Client: The target is a DUF3168 domain-containing protein from Lactobacillaceae.

Target sequence: MTLSEWYEDAQAQLTADGLNPVFVQPDVKSTLPLVFVNVHVDSDMSSKTGTLSSVGQQVDIYDSIDTPPAEWEDFVRKVKWSLSKVTRWQSLTASNSIDTSMGDSTPLRRCMLIITLEGDY

Starting minibinder sequence: MIELERIERISEDALLLEVKLRGKGYIFAQVLLDRKGRPIKIRISDASEEDMKRLVKFLVETAKEYVRENQ

Here is the predicted structure of the unmutated complex.
Amino acid sequence: MTLSEWYEDAQAQLTADGLNPVFVQPDVKSTLPLVFVNVHVDSDMSSKTGTLSSVGQQVDIYDSIDTPPAEWEDFVRKVKWSLSKVTRWQSLTASNSIDTSMGDSTPLRRCMLIITLEGDY
Amino acid sequence: MIELERIERISEDALLLEVKLRGKGYIFAQVLLDRKGRPIKIRISDASEEDMKRLVKFLVETAKEYVRENQ
Repeated sequence: MTLSEWYEDAQAQLTADGLNPVFVQPDVKSTLPLVFVNVHVDSDMSSKTGTLSSVGQQVDIYDSIDTPPAEWEDFVRKVKWSLSKVTRWQSLTASNSIDTSMGDSTPLRRCMLIITLEGDY
Repeated sequence: MIELERIERISEDALLLEVKLRGKGYIFAQVLLDRKGRPIKIRISDASEEDMKRLVKFLVETAKEYVRENQ
């Protein structure tokens, strides 16, 4: 599966599951909650051969700070499940924070997912 | 305590599981299967090394049961 195919499949799966995927940097006008399918990072796994690569795909989940914690956690779980159906992964990690970088300094719930993709990318 | 929340076959050779760890939260796992449906590889999200042995054992046993019941 190529990265292009992964992005298409991720968009389709997240949309089918009602999770509001976006593929450009969100701003203060963006509808929350949302799933920002962010940049990928190629990991240089081969010090000398270059035969295998690992791709760390970043996905950022945002919601209002006013969303009840249980609803927030449920949304994050749905996103993880949806993305885990797209393809096999080597790892899936999550880190939660409060983000104030969105335009007007309004605090947002943020979960940063890193998905290490398995396969020929 | 480890409880199975969901299990689904996502391809001919892979299962997806969601597992609840009491007091800690939810873990996602993908179990890869050989052509005979036997577990051969397990990927686990966000799990501490402390929990890994119990999770691996639980996931292998749960995957085998699922395959047996859903042949």

Consultant: Every structure discussed here, and every gain, loss or lack of change, is computed rather than measured.

Client: What does the binder mutation R43→N do in the first trial?

Consultant: It is predicted to be tolerated, so the starting design remains the baseline, the best design so far. In strand 4, R43 lies against the target's W89 and Q90 and forms a salt bridge with E118. Asparagine keeps that packing and hydrogen-bonds to E118 and the W89 backbone. The binder's K41 now pairs with E118, which may compensate.

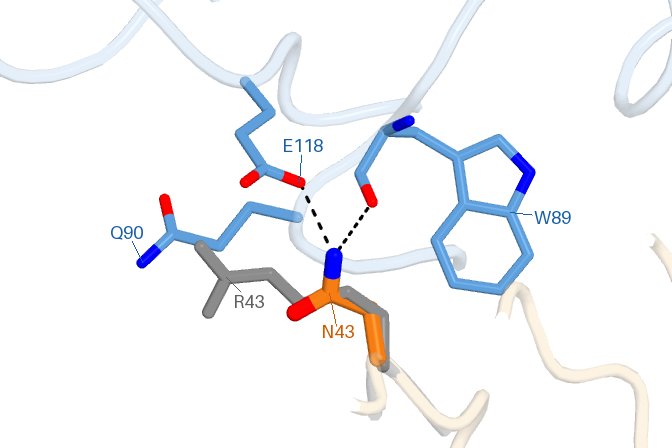
R43→N beside W89, Q90 and E118, with the old side chain gray, the new one orange and target residues blue. Here and below, any dashes link polar atoms that lie close in one sampled model; the text goes by what most predictions agree on, which may be fewer bonds.

Client: What about R6→M, in strand 1?

Consultant: It is predicted to be very damaging. R6 rests on the target's W81, and with methionine the binder cannot be placed reliably. Arginine's flat, charged tip may suit the tryptophan ring in a way methionine cannot match.

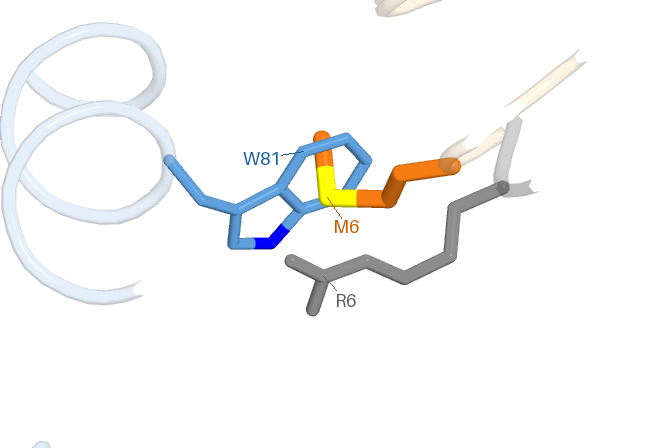
R6→M near target W81, with the variant overlaid on the earlier pose.

Client: And Q30→D, in strand 3?

Consultant: This is expected to hurt badly. Q30 hydrogen-bonds to the target backbone at S84, T87 and W89 and packs against R88 and W89. The variant has no dependable binding pose. Aspartate lacks the amide's hydrogen-bond donor, and its charge would probably sit poorly beside backbone carbonyls.

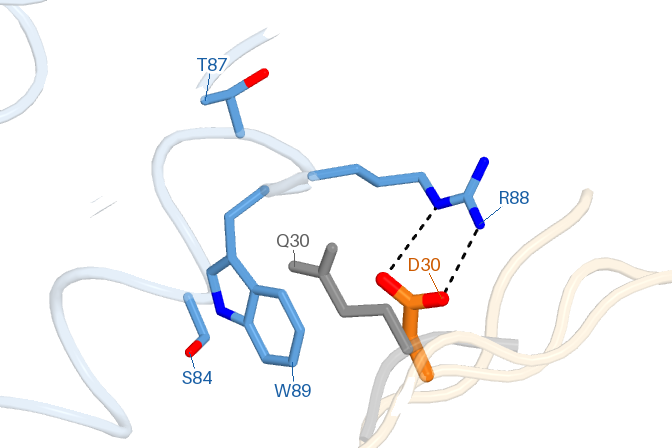
Q30→D with target S84, T87, R88 and W89.

Client: How does A14→T fare, in strand 2?

Consultant: The modelled interaction gets stronger, and T14 joins the baseline. Alanine only grazes the target's R88, whereas threonine packs against it. The larger, branched side chain probably adds useful contact, and it generally suits strands.

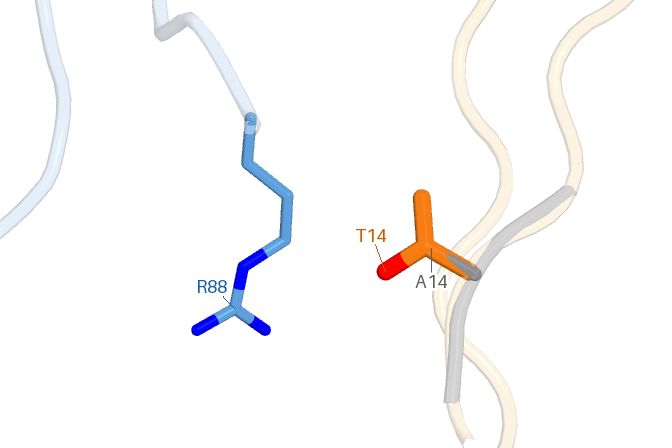
A14→T beside target R88.

Client: What happens with L32→D, in strand 3?

Consultant: It is predicted to be neutral, so L32 stays. Packing against the target's R88 gives way to a salt bridge with it. Meanwhile, the binder's R43 leaves target Q90 and comes up against R88, another positive charge. These gains and costs may cancel.

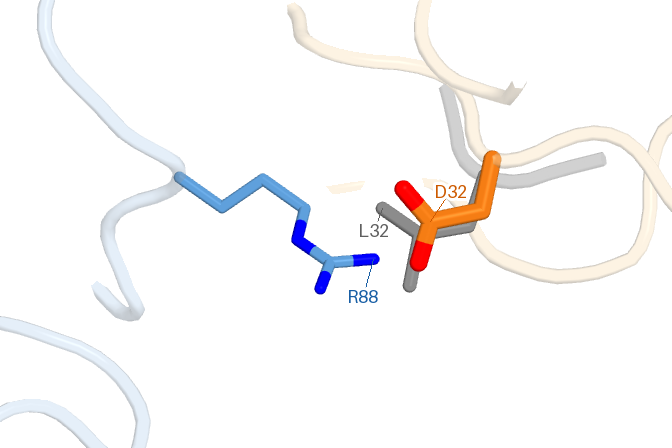
L32→D beside target R88.

Client: And F28→Q, on the same strand?

Consultant: That is predicted to destabilize the complex. F28 spans the target's R77, K80 and W81, while glutamine touches only K80. A new salt bridge from binder E5 to target R77 apparently cannot replace the lost nonpolar packing.

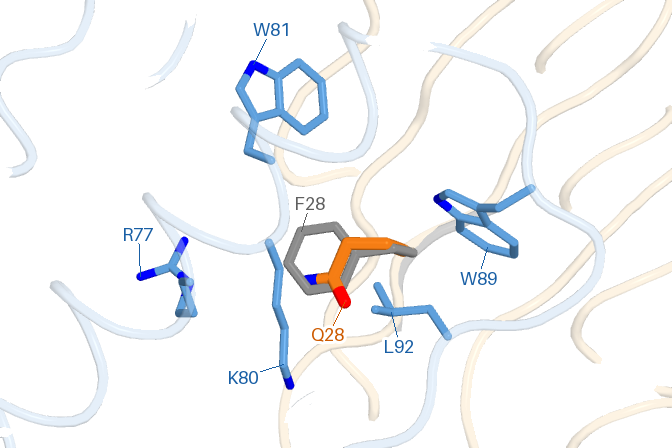
F28→Q with target R77, K80, W81, W89 and L92.

Client: What does the loop mutation S45→L do?

Consultant: It is predicted to be highly damaging. Serine sits against the target's L92, and with leucine no trustworthy arrangement of the complex emerges. There may be too little room for a bulky side chain.

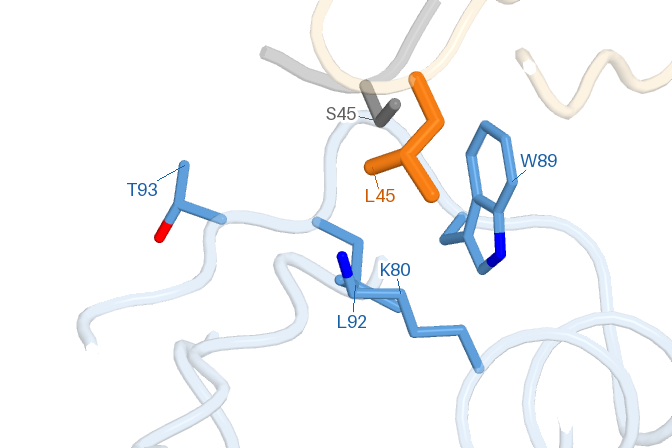
S45→L with target K80, W89, L92 and T93.

Client: Back at position 14, what about T14→G?

Consultant: The modelled interaction gets much weaker, so threonine is kept. Glycine has no side chain to lay against the target's R88, and the binder's placement becomes uncertain. Its flexibility may also loosen the strand. Both ideas fit the order of threonine, then alanine, then glycine.

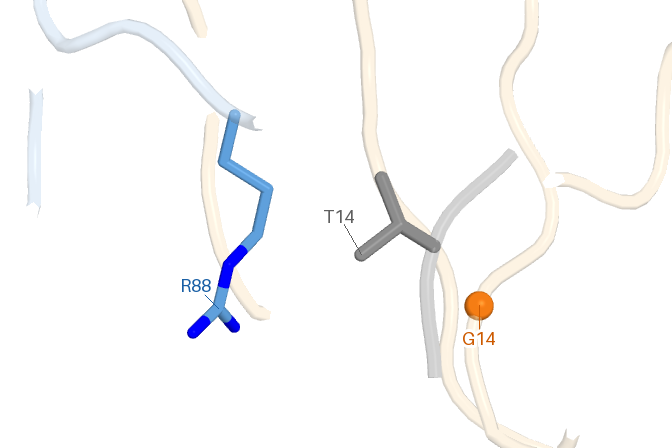
T14→G near target R88, with the variant overlaid on the earlier pose.

Client: How does D46→G turn out, in the loop?

Consultant: It is expected to hurt. D46 makes a backbone-to-backbone hydrogen bond with the target's L92, touches T93 and hydrogen-bonds to the A94 backbone. Glycine holds no lasting contact. The binder's S45 picks up target W89 and a bond to the L92 backbone, but that seems insufficient to anchor the loop as well.

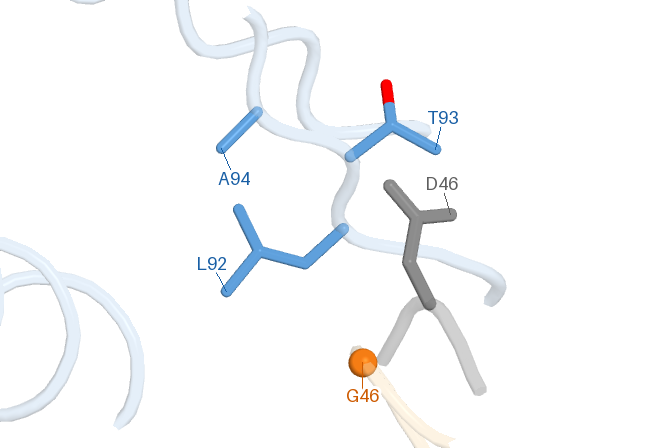
D46→G with target L92, T93 and A94.

Client: What comes of the Q30→N trial?

Consultant: It is predicted to be strongly advantageous, and the baseline now carries N30 along with T14. Asparagine keeps the packing against target R88 and the hydrogen bond to the W89 backbone. It gives up the bonds to S84 and T87, and the binder's D13 loses its salt bridge with R88, while binder R43 nears that same positive residue.

The contacts alone don't explain the gain. Perhaps the shorter amide fits with less strain. Since aspartate is similar in size and fares so poorly, a neutral hydrogen-bond donor appears to matter.

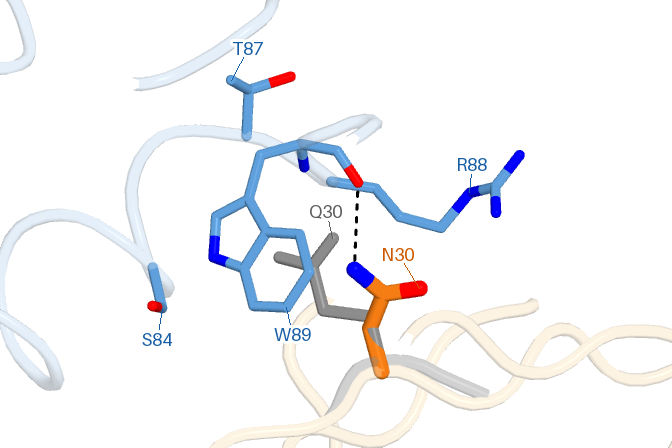
Q30→N with target S84, T87, R88 and W89.

Client: And S11→Q, in strand 1?

Consultant: This is predicted to destabilize the complex greatly. Serine has no persistent contact with the target, and glutamine only brushes its T87 and R88. Yet the binder shifts, and its D46 loses the backbone bond to target L92. The longer side chain may nudge the binder out of alignment.

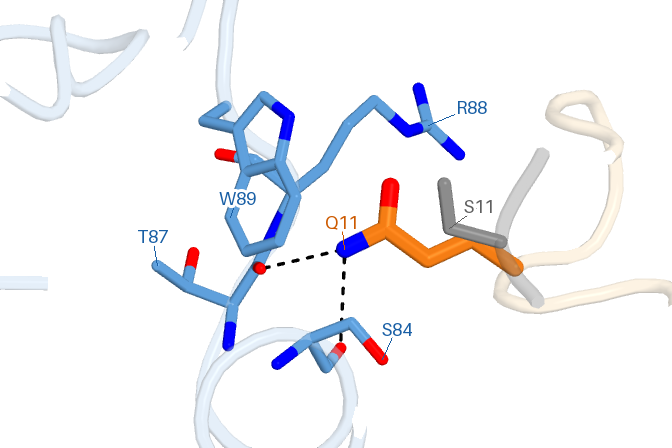
S11→Q with target S84, T87, R88 and W89, with the old binder overlaid on the new pose.

Client: What does R43→N do on the current baseline?

Consultant: The modelled interaction hardly changes, and R43 is retained. Asparagine still packs against the target's W89 and Q90, bonds to the W89 backbone and removes the like charge near R88. It loses the salt bridge to target E118, but binder K41 again supplies one, which may even things out.

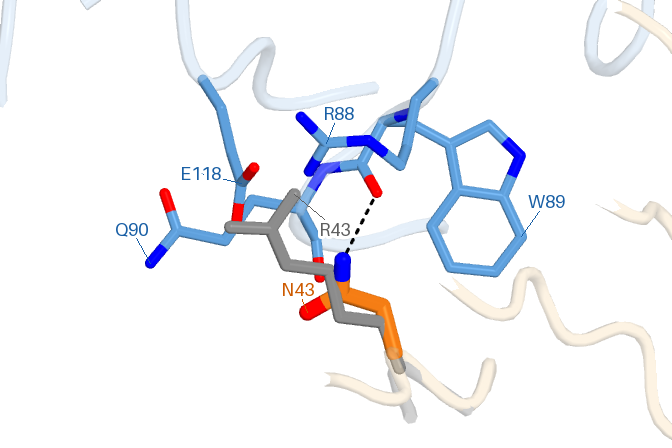
R43→N with target R88, W89, Q90 and E118.

Client: How about F28→L?

Consultant: It is predicted to be tolerated, though the baseline keeps F28. Leucine loses the target's R77 but still covers K80 and W81. Set beside the glutamine result, this suggests that nonpolar contact with W81 matters more than an aromatic ring.

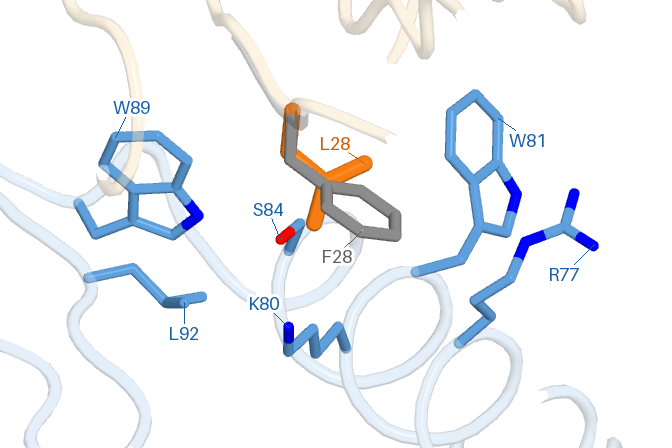
F28→L with target R77, K80, W81, S84, W89 and L92.

Client: What is the effect of L16→Y, in strand 2?

Consultant: It is expected to hurt severely. Leucine nestles against W81, S84 and K85 on the target's helix, whereas the tyrosine variant has no convincing bound position. The larger ring and its hydroxyl probably don't fit that space.

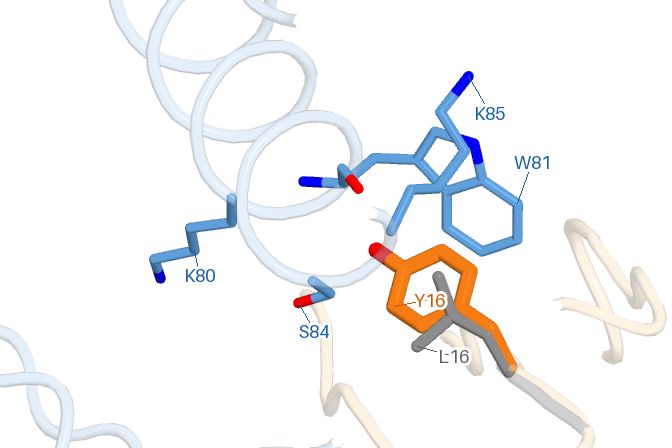
L16→Y with target K80, W81, S84 and K85, with the variant overlaid on the earlier pose.

Client: And D46→E?

Consultant: The modelled interaction gets weaker. Glutamate still touches the target's T93 but loses the hydrogen bonds to L92 and A94, and binder S45 comes away from L92. Elsewhere, binder D13 gains a salt bridge and T14 a hydrogen bond with target R88, without making up the loss. Taken with the glycine trial, this suggests that the loop depends on aspartate's particular length and shape.

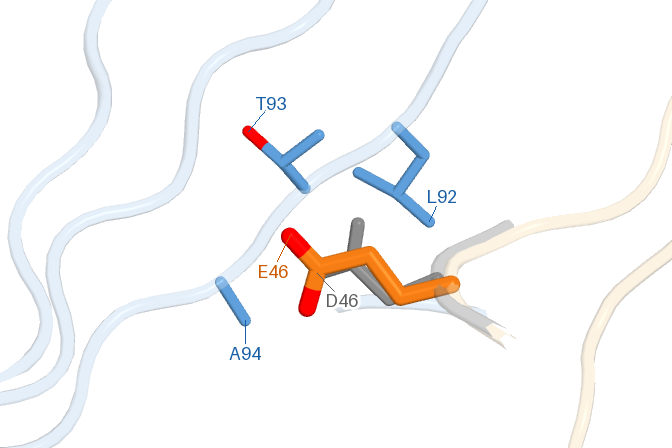
D46→E with target L92, T93 and A94.

Client: What about E18→D, in strand 2?

Consultant: It is predicted to be very damaging. Like glutamate, aspartate forms a salt bridge with the target's R77 and touches W81. However, the binder moves, so its L16 loses target K85 and its D46 loses the backbone bond to target L92. Reaching R77 with a shorter side chain may pull the rest of the interface out of place.

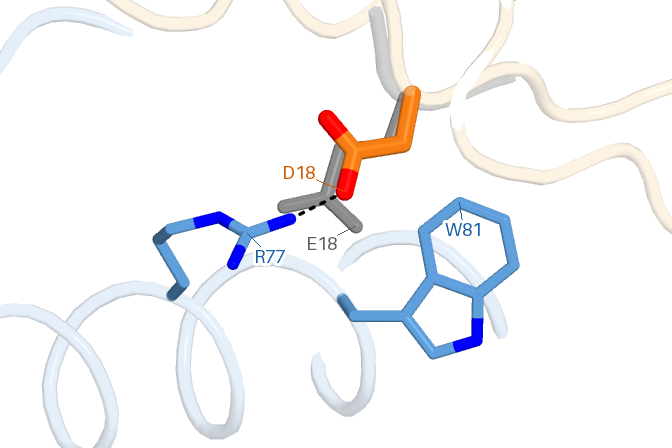
E18→D with target R77 and W81.

Client: How does R6→M fare on this baseline?

Consultant: It is again predicted to destabilize the complex sharply, so R6 stays. This time methionine does lie against the target's W81, and binder D13 regains its salt bridge with target R88, so the contacts don't account for the drop. Losing a cation–π attraction between arginine and tryptophan would fit both trials, but that is an inference.

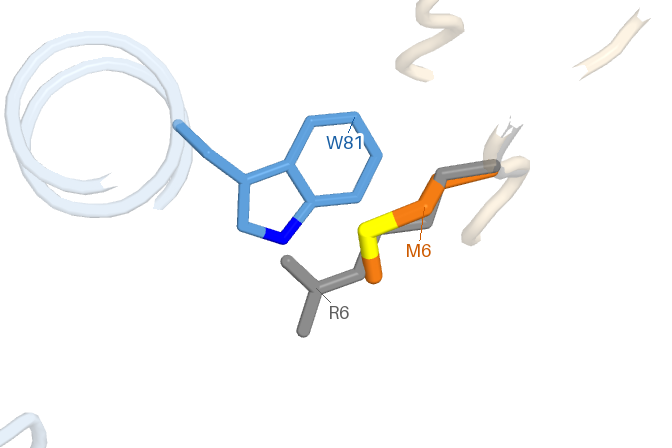
R6→M beside target W81.

Client: Which design is best overall?

Consultant: The one carrying A14→T and Q30→N. Its predicted interaction is much stronger than the starting design's, and its interface is modelled with confidence.

Its sequence is: MIELERIERISEDTLLLEVKLRGKGYIFANVLLDRKGRPIKIRISDASEEDMKRLVKFLVETAKEYVRENQ

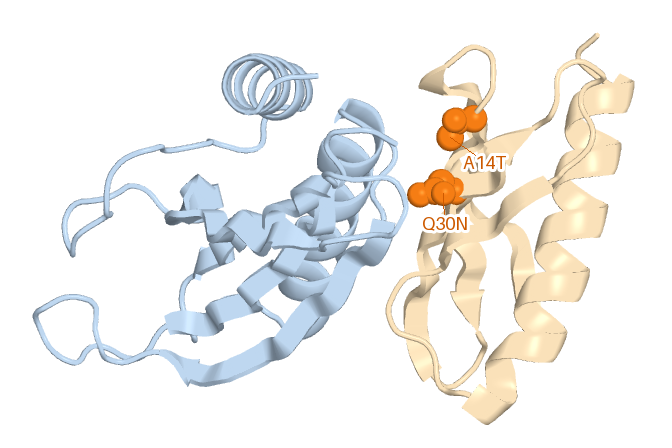
The whole final complex, with the target pale blue, the binder pale orange and the side chains changed by A14→T and Q30→N as orange spheres.

Client: So what does this target want from a binder?

Consultant: The predictions favor a sheet that fits closely around W81 on the target's helix. On the binder, that means arginine at 6, leucine at 16, a nonpolar phenylalanine or leucine at 28, and glutamate at 18 to reach target R77.

Along the target's R88–W89 loop, they favor threonine at binder position 14 and a short, neutral amide at 30. Against the target strand from L92 to A94, they favor a small serine at binder position 45 and aspartate at 46, with its hydrogen bonds to the backbone intact. Binder positions 32 and 43 are more forgiving, accepting aspartate and asparagine respectively.

They disfavor added bulk at 11, 16 and 45, glycine at 14 and 46, methionine at 6, glutamine at 28 and negative charge at 30. At 18 and 46, even swapping one acidic residue for the other is predicted to weaken binding, so length deserves as much care as charge.